# A nanobody against a molybdopterin synthase sulfur carrier, edit by edit

We began with a 125-residue nanobody set against the sulfur carrier subunit of molybdopterin synthase from Planctomycetota.

Target: MKVRVLFFASVADAAGTRSLDAELGNRATVADLRRKLEKDRPRLAGRLGKCAAAVNTVVVSPARALADGDEVAFLPPVSGGAE

Starting nanobody: DVQLVESGGGLVQPGGSLRLSCAASGRTSSIVATGWFRQAPGKEREFVVAILSSLPGKDAVSLEGRFTISRDNAKNTVYLQINSLRPEDTAVYYCASTTRLDVEEVFDPSGWDYWGQGTLVTVSS

Here is the predicted structure of the unmutated complex.
């Protein structure tokens, strides 16, 4: 399946982009996506586990199963207003 | 400060539907998420769903086929549509909002900064 990933604040800086597309196996979860991204992009290592996640704007747990075409946002715990 | 006002609760028959509203006022520009908790009789307050307030994306998302959360940013209002109501859905429903999301606290009431007073949903048995 293919999902779109959005990065915000310091996580976007570490990723070097605000968005990318990721390919995942069927039944992949948000946690699986996090692990793949950290493996594929060493500057993200250790950063995505600290982020809250949202799928299609809805806040979700890392166990949330993903579907093709989902938009996954990683939001660091930085307070202080909207991005 | 942020004030949250819930509305839309009431007595309904099983299989019915309700739309709960959460209208926000005050210093809402710092709010990053708004969501719903519920507390059934004799139980702890539990997380239901939350939606991001300020990011582009879908304005309505269905959950498990019975719950749909939506937002209207022009009105600073978030809605919870509950379909196919069951007696187990009987609870006080609380709107909550937060200025930050903490991955370890977001599903816990302690992770949320602002609360409404709650709106009662009763599904007759």
């Amino acid at each position: 399946m293919k999902v779109r990933v959005l990065f915000f604040a310091s996580v976007a800086d570490a990723a070097g982009t605000r968005s990318l597309d990721a390919e995942l196996g069927n039944r992949a979860t948000v946690a699986d996506l996090r692990r793949k991204l950290e493996k594929d992009r060493p500057r993200l290592a250790g950063r995505l586990g600290k982020c809250a996640a949202a799928v299609n704007t809805v806040v979700v747990s890392p166990a949330r199963a993903l579907a093709d075409g989902d938009e996954v946002a990683f939001l660091p715990p930085v307070s202080g207003g909207a991005e | 400060d942020v004030q949250l006002v819930e509305s839309g609760g009431g007595l309904v028959q099983p299989g019915g539907s309700l739309r709960l509203s959460c209208a926000a006022s005050g210093r809402t520009s710092s709010i990053v998420a708004t969501g719903w908790f519920r507390q059934a009789p004799g139980k702890e307050r539990e997380f239901v769903v939350a939606i991001l307030s300020s990011l582009p994306g879908k304005d309505a998302v269905s959950l498990e086929g019975r719950f749909t959360i939506s937002r209207d940013n022009a009105k600073n209002t978030v809605y919870l549509q509950i379909n196919s109501l069951r007696p187990e859905d009987t609870a006080v429903y609380y709107c909550a909002s937060t200025t930050r999301l903490d991955v370890e606290e977001v599903f816990d009431p302690s992770g949320w900064d602002y609360w409404g007073q709650g709106t009662l949903v009763t599904v007759s048995s």

Residues are numbered sequentially along each chain, without an antibody numbering scheme. Every structure and verdict here was computed, and none was measured at the bench.

The nanobody's CDR2 lay along the target's 56–61 loop, with backbone hydrogen bonds from binder A50 to target V59 and from binder L52 to target T57. The L52 side chain rested on the target's A54, T57 and L75. Nearby, binder I51 touched target T57, binder L55 met target F8, and binder K58 and V61 leaned on target N56.

From CDR3, L101 and V103 covered the target's 50–52 stretch, while V106 and F107 sat against its 59–61 stretch. Each variant was compared with the best design so far, which we'll call the reference. Edits always refer to the nanobody.

## 1. I51A

I51A was disfavored by the calculation. The isoleucine had packed against target T57, whereas alanine only grazed the target's T57, V58 and V59. Binder K58 and V61 also let go of target N56, and K58 lost a hydrogen bond to target T57. A methyl group was probably too little to support this part of CDR2, and the starting design remained the reference.

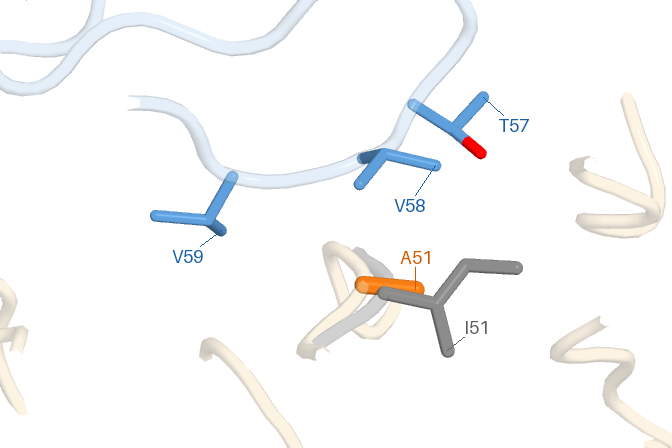
I51A beside target T57, V58 and V59, with the old side chain in gray, the new one in orange and the target's residues in blue. Each close-up shows one of several predicted models, with close polar atoms joined by dashes; a bond that most other predictions lack is treated as absent in the text.

## 2. V32Y+V103P

The pair V32Y+V103P was computed to be favorable. In CDR1, V32 had hardly reached the target. Tyrosine stretched across to the target's L75, V78 and S79 and hydrogen-bonded to the backbone of its P76. In CDR3, proline kept the valine's contacts with target K50 and C51 but gave up target A52, while binder L101 picked up target L75.

The tyrosine's reach and the proline's stiffness could each have helped, but this variant could not separate them. Both edits went into the new reference.

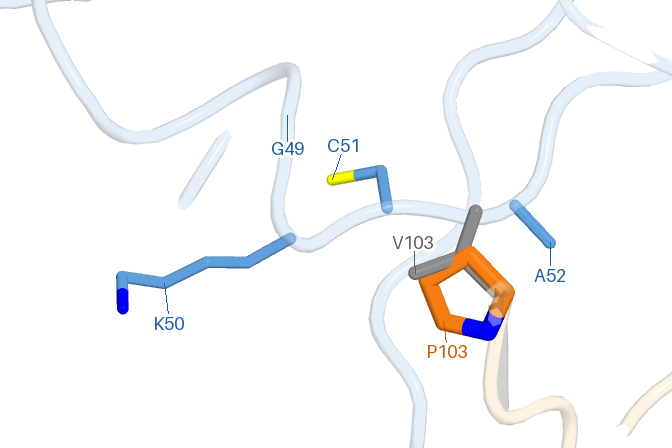
V103P with the target's G49, K50, C51 and A52.

## 3. P56Y+V106L

P56Y+V106L was predicted to be deleterious. Tyrosine settled on the target's L6 and T57, where proline had only brushed T57, and leucine sat on target V59 just as valine had. Binder K58 and V61 lost their hold on the target, while binder S62 hydrogen-bonded to target N56 and binder E64 formed a salt bridge with target R64.

The added contacts brought no net benefit. Perhaps the proline had been shaping CDR2, though either edit could have been responsible. Neither was kept.

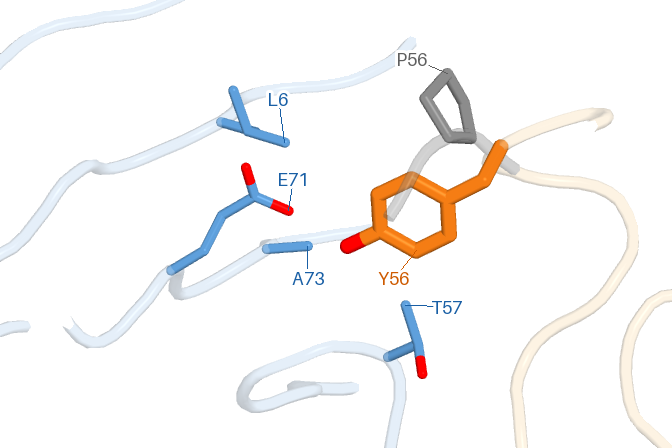
P56Y near target L6, T57, E71 and A73.

## 4. L52Y

The calculation disfavored L52Y. Like leucine, tyrosine touched the target's A54 and L75 and kept the backbone bond to its T57. It traded packing on T57 for the target's V58 and V59, and hydrogen-bonded to the backbone of target A53.

Meanwhile, binder Y32 lost target L75 and binder L55 moved onto it. The larger ring may have disturbed how these neighbors shared that surface, so leucine stayed in the reference.

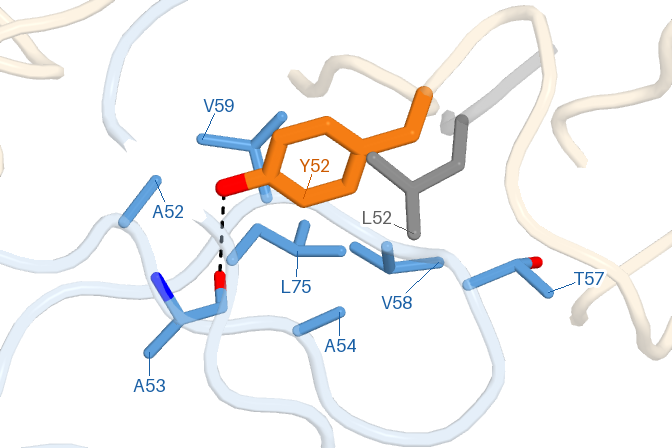
L52Y among the target's A53, A54, T57, V58, V59 and L75.

## 5. S54P

S54P came out as unfavorable in the calculation. Neither the reference's serine nor the proline held a steady contact with the target. Farther along, binder K58 and V61 released target N56, and binder E64 engaged the target's V58 and R64. Proline restricts the backbone, so the cost may have come through the shape of CDR2. We kept the serine.

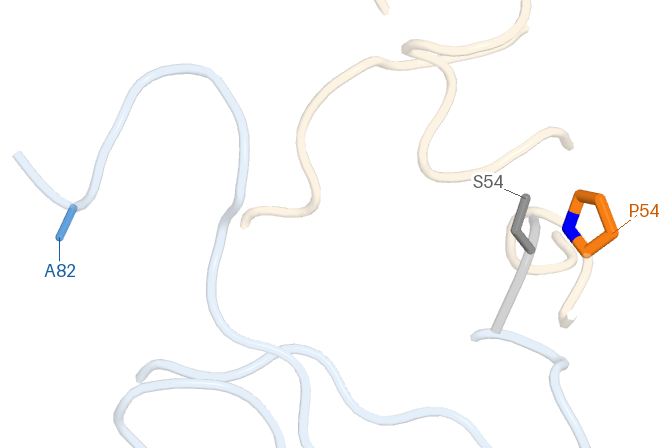
S54P with target A82.

## 6. Y32F

Y32F, which removed only a hydroxyl, was predicted to be deleterious. Phenylalanine still touched target L75, but the hydrogen bond to target P76 and the packing on the target's V78 and S79 were gone. Binder L101 also left target L75, although binder P103 gained target A52. The hydroxyl seemed to anchor a ring at this position against the target's tail, and tyrosine stayed.

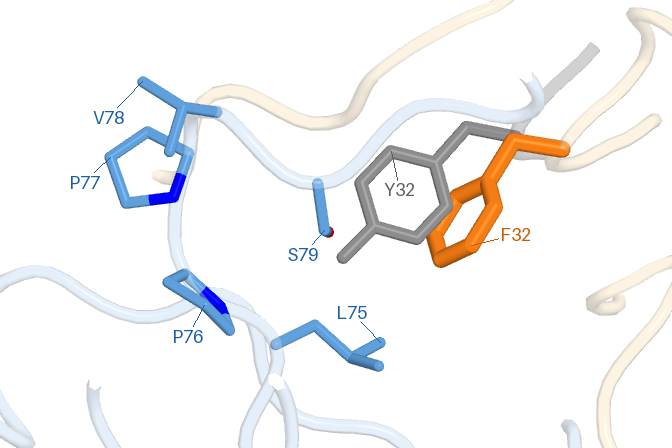
Y32F beside the target's L75, P76, V78 and S79.

## 7. P103Y

P103Y was computed to be unfavorable. Proline had sat against the target's K50 and C51, while the much larger tyrosine merely skimmed the target's 49–52 stretch. This spot appeared to suit a compact residue that could lie close to the surface. The reference was unchanged.

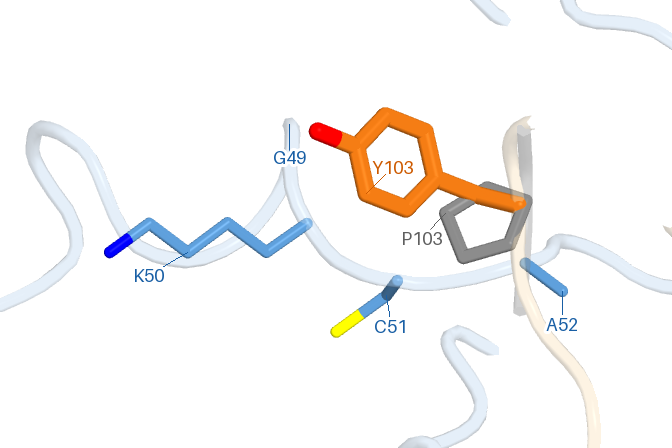
P103Y next to target G49, K50, C51 and A52.

## 8. F107V

The calculation strongly disfavored F107V. Phenylalanine had lain across the target's V59, V60 and S61. With valine, the complex could no longer be placed with confidence, so there were no new contacts to interpret. A short, branched side chain probably could not replace that broad ring, and F107 was retained.

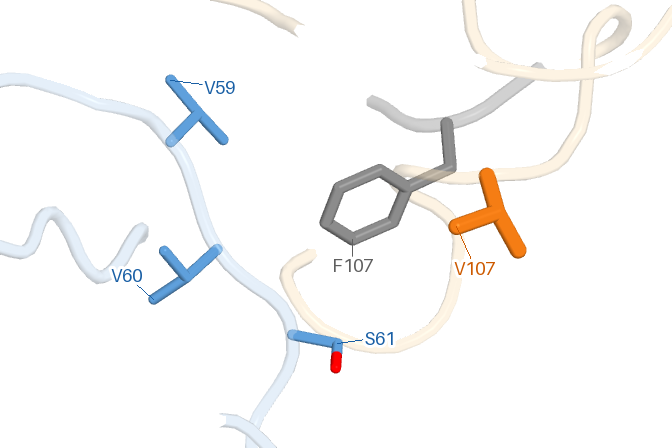
F107V with the target's V59, V60 and S61.

## 9. Y32N

Y32N was predicted to be deleterious. Asparagine can form hydrogen bonds, but it did not reproduce the tyrosine's bond to target P76. It lost the packing on the target's L75 and S79 and only brushed its V78, while binder V61 slipped off target N56. Polarity on a short side chain did not seem to be enough, and the edit was dropped.

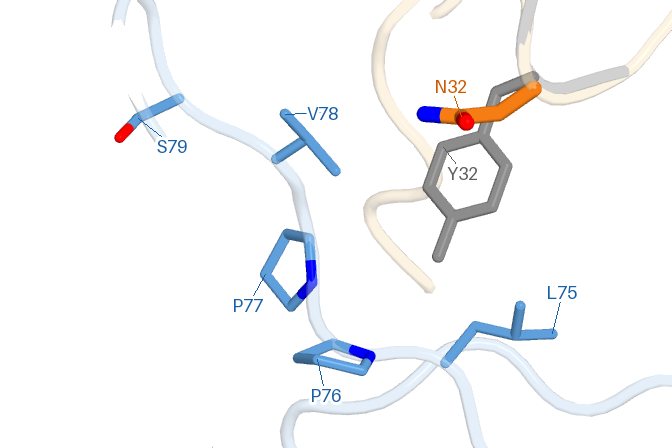
Y32N near the target's L75 to S79 segment.

## 10. L52P+F107Y

Together, L52P+F107Y were predicted to be neutral. Proline, which has no backbone NH, lost the leucine's hydrogen bond to target T57 and packed on the target's V59 and L75. Tyrosine at 107 gave up the target's V59 and V60, but stayed on its S61 and hydrogen-bonded to that residue's backbone.

Elsewhere, binder Y32 shifted to pack on target A52 and bond to the backbone of target L75, and binder I51 left target T57. Gains and losses may have cancelled, so neither edit could be called harmless alone. The reference stood.

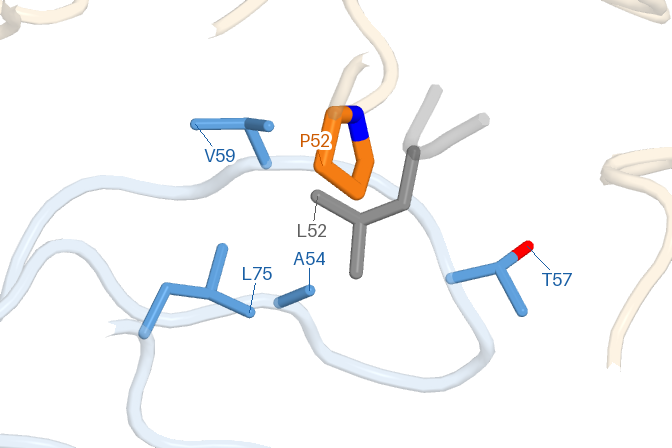
L52P with target A54, T57, V59 and L75.

## 11. Y32V+F107E

Y32V+F107E was disfavored by the calculation. Neither new side chain made steady contact, so the tyrosine's hold on the target's tail and the phenylalanine's hold on its 59–61 stretch both vanished. Binder L101 moved from target L75 to target V59, and binder L55 took up L75.

A charged glutamate is a poor match for a valine-rich surface, but we could not divide the blame. Nor did the contacts explain why the penalty was milder than for F107V alone. Both edits were discarded.

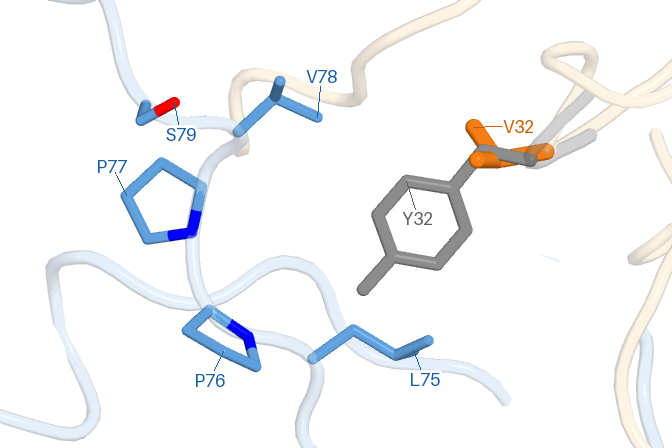
Y32V beside target L75, P76, V78 and S79.

## 12. Y32I

With Y32I, the predicted effect was neutral. Isoleucine gave up the tyrosine's packing and hydrogen bond and only grazed the target's S79 and G80. Binder L55 gained target L75 as binder L101 lost it, and binder P103 gained target A52.

Those shifts may have compensated, but the contacts did not really explain why isoleucine fared better than phenylalanine or asparagine. The hydrogen bond was apparently dispensable in this arrangement. With no gain, tyrosine remained in the reference.

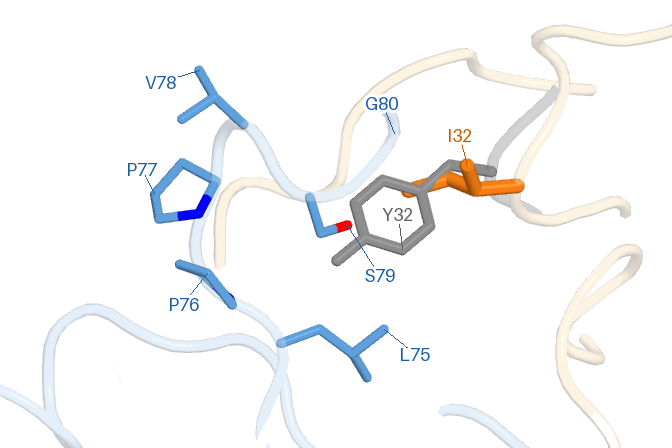
Y32I along the target's L75 to G80 segment.

## 13. L55V

L55V was predicted to be beneficial. In the reference, leucine made only glancing contact with the target's F8 and L75, whereas valine packed against F8. The shorter, branched side chain may have fitted more neatly beside that aromatic ring. This variant became the reference.

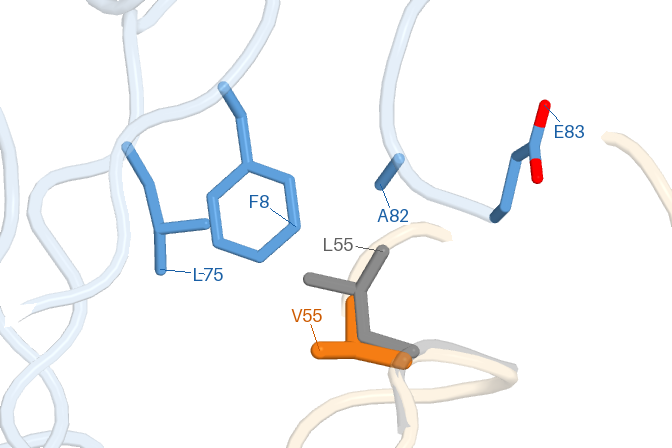
L55V with the target's F8, L75, A82 and E83.

## 14. L52Y

L52Y, now made alongside V55, was favored by the calculation. Tyrosine kept the leucine's packing on the target's A54, T57 and L75, preserved the backbone bond to its T57, and extended to its A73. Binder I51 gained target V58. The contacts of binder K58 and V61 gave way to a hydrogen bond from binder S62 to target N56 and a salt bridge from binder E64 to target R64.

That exchange had also appeared in the unfavorable variant 3, so it was no guarantee of improvement. More telling was variant 4, which differed from this one only at position 55. The smaller valine plausibly left the ring room to settle differently. Y52 was carried forward.

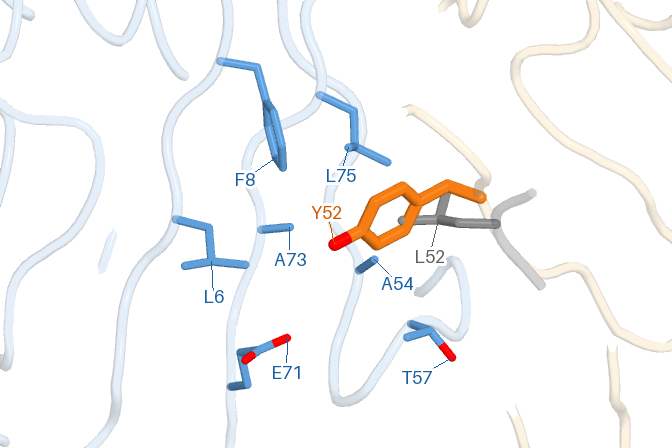
L52Y among target A54, T57, A73 and L75.

## 15. I51V

I51V was computed to be strongly unfavorable. Valine touched the target's T57 and V58 just as isoleucine had, and binder V55 even regained packing on target F8. The contacts did not account for so large a penalty. Since alanine had also been disfavored here, the full isoleucine may have helped hold CDR2 in shape. It stayed.

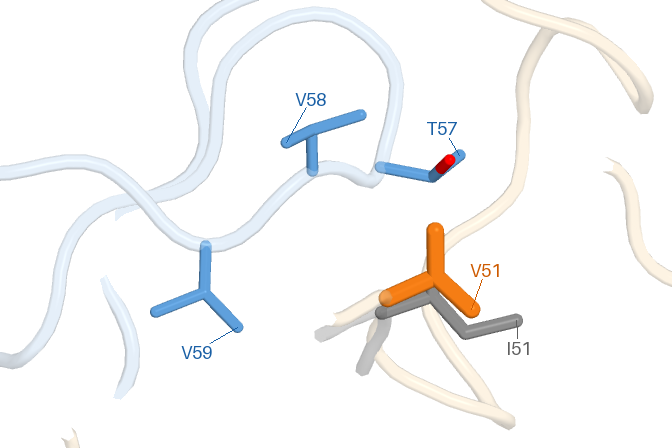
I51V beside the target's T57, V58 and V59.

## 16. F107I

F107I was predicted to be strongly deleterious. Isoleucine found no steady contact where phenylalanine had covered the target's V59, V60 and S61, and the nanobody shifted on the target. Binder Y52 slid from the target's T57 and A73 toward its A52 and A53, and binder I51 lost target V58. As with valine, being hydrophobic did not appear to make up for losing the ring, and the edit was rejected.

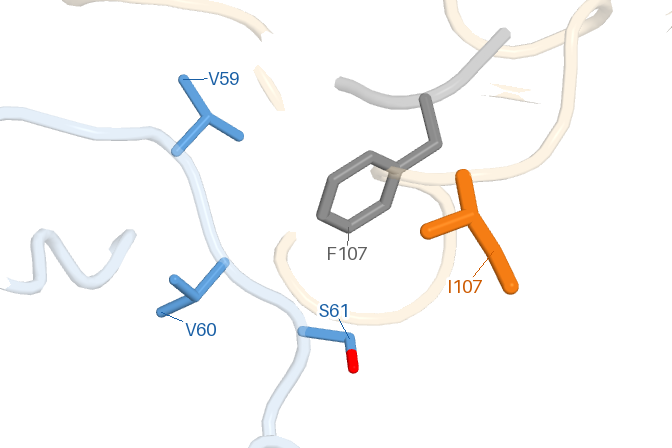
F107I with target V59, V60 and S61.

## What this target wants from a binder

The best design was variant 14, carrying V32Y+L52Y+L55V+V103P. The calculation favored it over the start by a wide margin and modelled its interface with confidence.

Final nanobody: DVQLVESGGGLVQPGGSLRLSCAASGRTSSIYATGWFRQAPGKEREFVVAIYSSVPGKDAVSLEGRFTISRDNAKNTVYLQINSLRPEDTAVYYCASTTRLDPEEVFDPSGWDYWGQGTLVTVSS

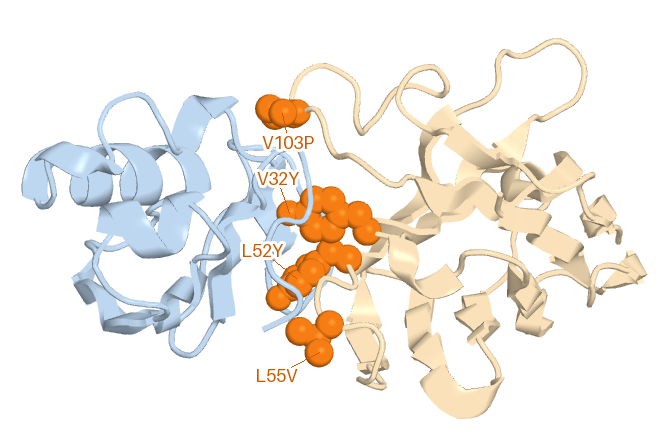
The whole final complex, with the target in pale blue, the binder in pale orange and the side chains that differ from the start as orange spheres.

The predictions favored a CDR2 that paired, backbone to backbone, with the target's T57 and V59 through binder positions 52 and 50. They favored isoleucine at binder 51 and an aromatic ring at binder 107, with phenylalanine over the target's V59 to S61 the best-supported choice.

On the hydrophobic patch formed by the target's A54, A73 and L75, tyrosine at binder 52 was preferred only with valine at binder 55, even though that valine made no steady contact in the final model. Tyrosine at binder 32 reached the target's P76 and S79, although isoleucine did about as well when tried. Compact proline at binder 103 suited the target's K50 and C51. Binder L101 and V106 added hydrophobic packing, and binder S62 and E64 supplied polar contacts.

The predictions argued most strongly against valine or isoleucine at binder 107 and valine at binder 51. They also disfavored alanine at 51, proline at 54, tyrosine at 103, and phenylalanine or asparagine at 32 of the binder. Overall, they favored side chains that fitted with their neighbors, and extra contacts alone did not ensure a better design.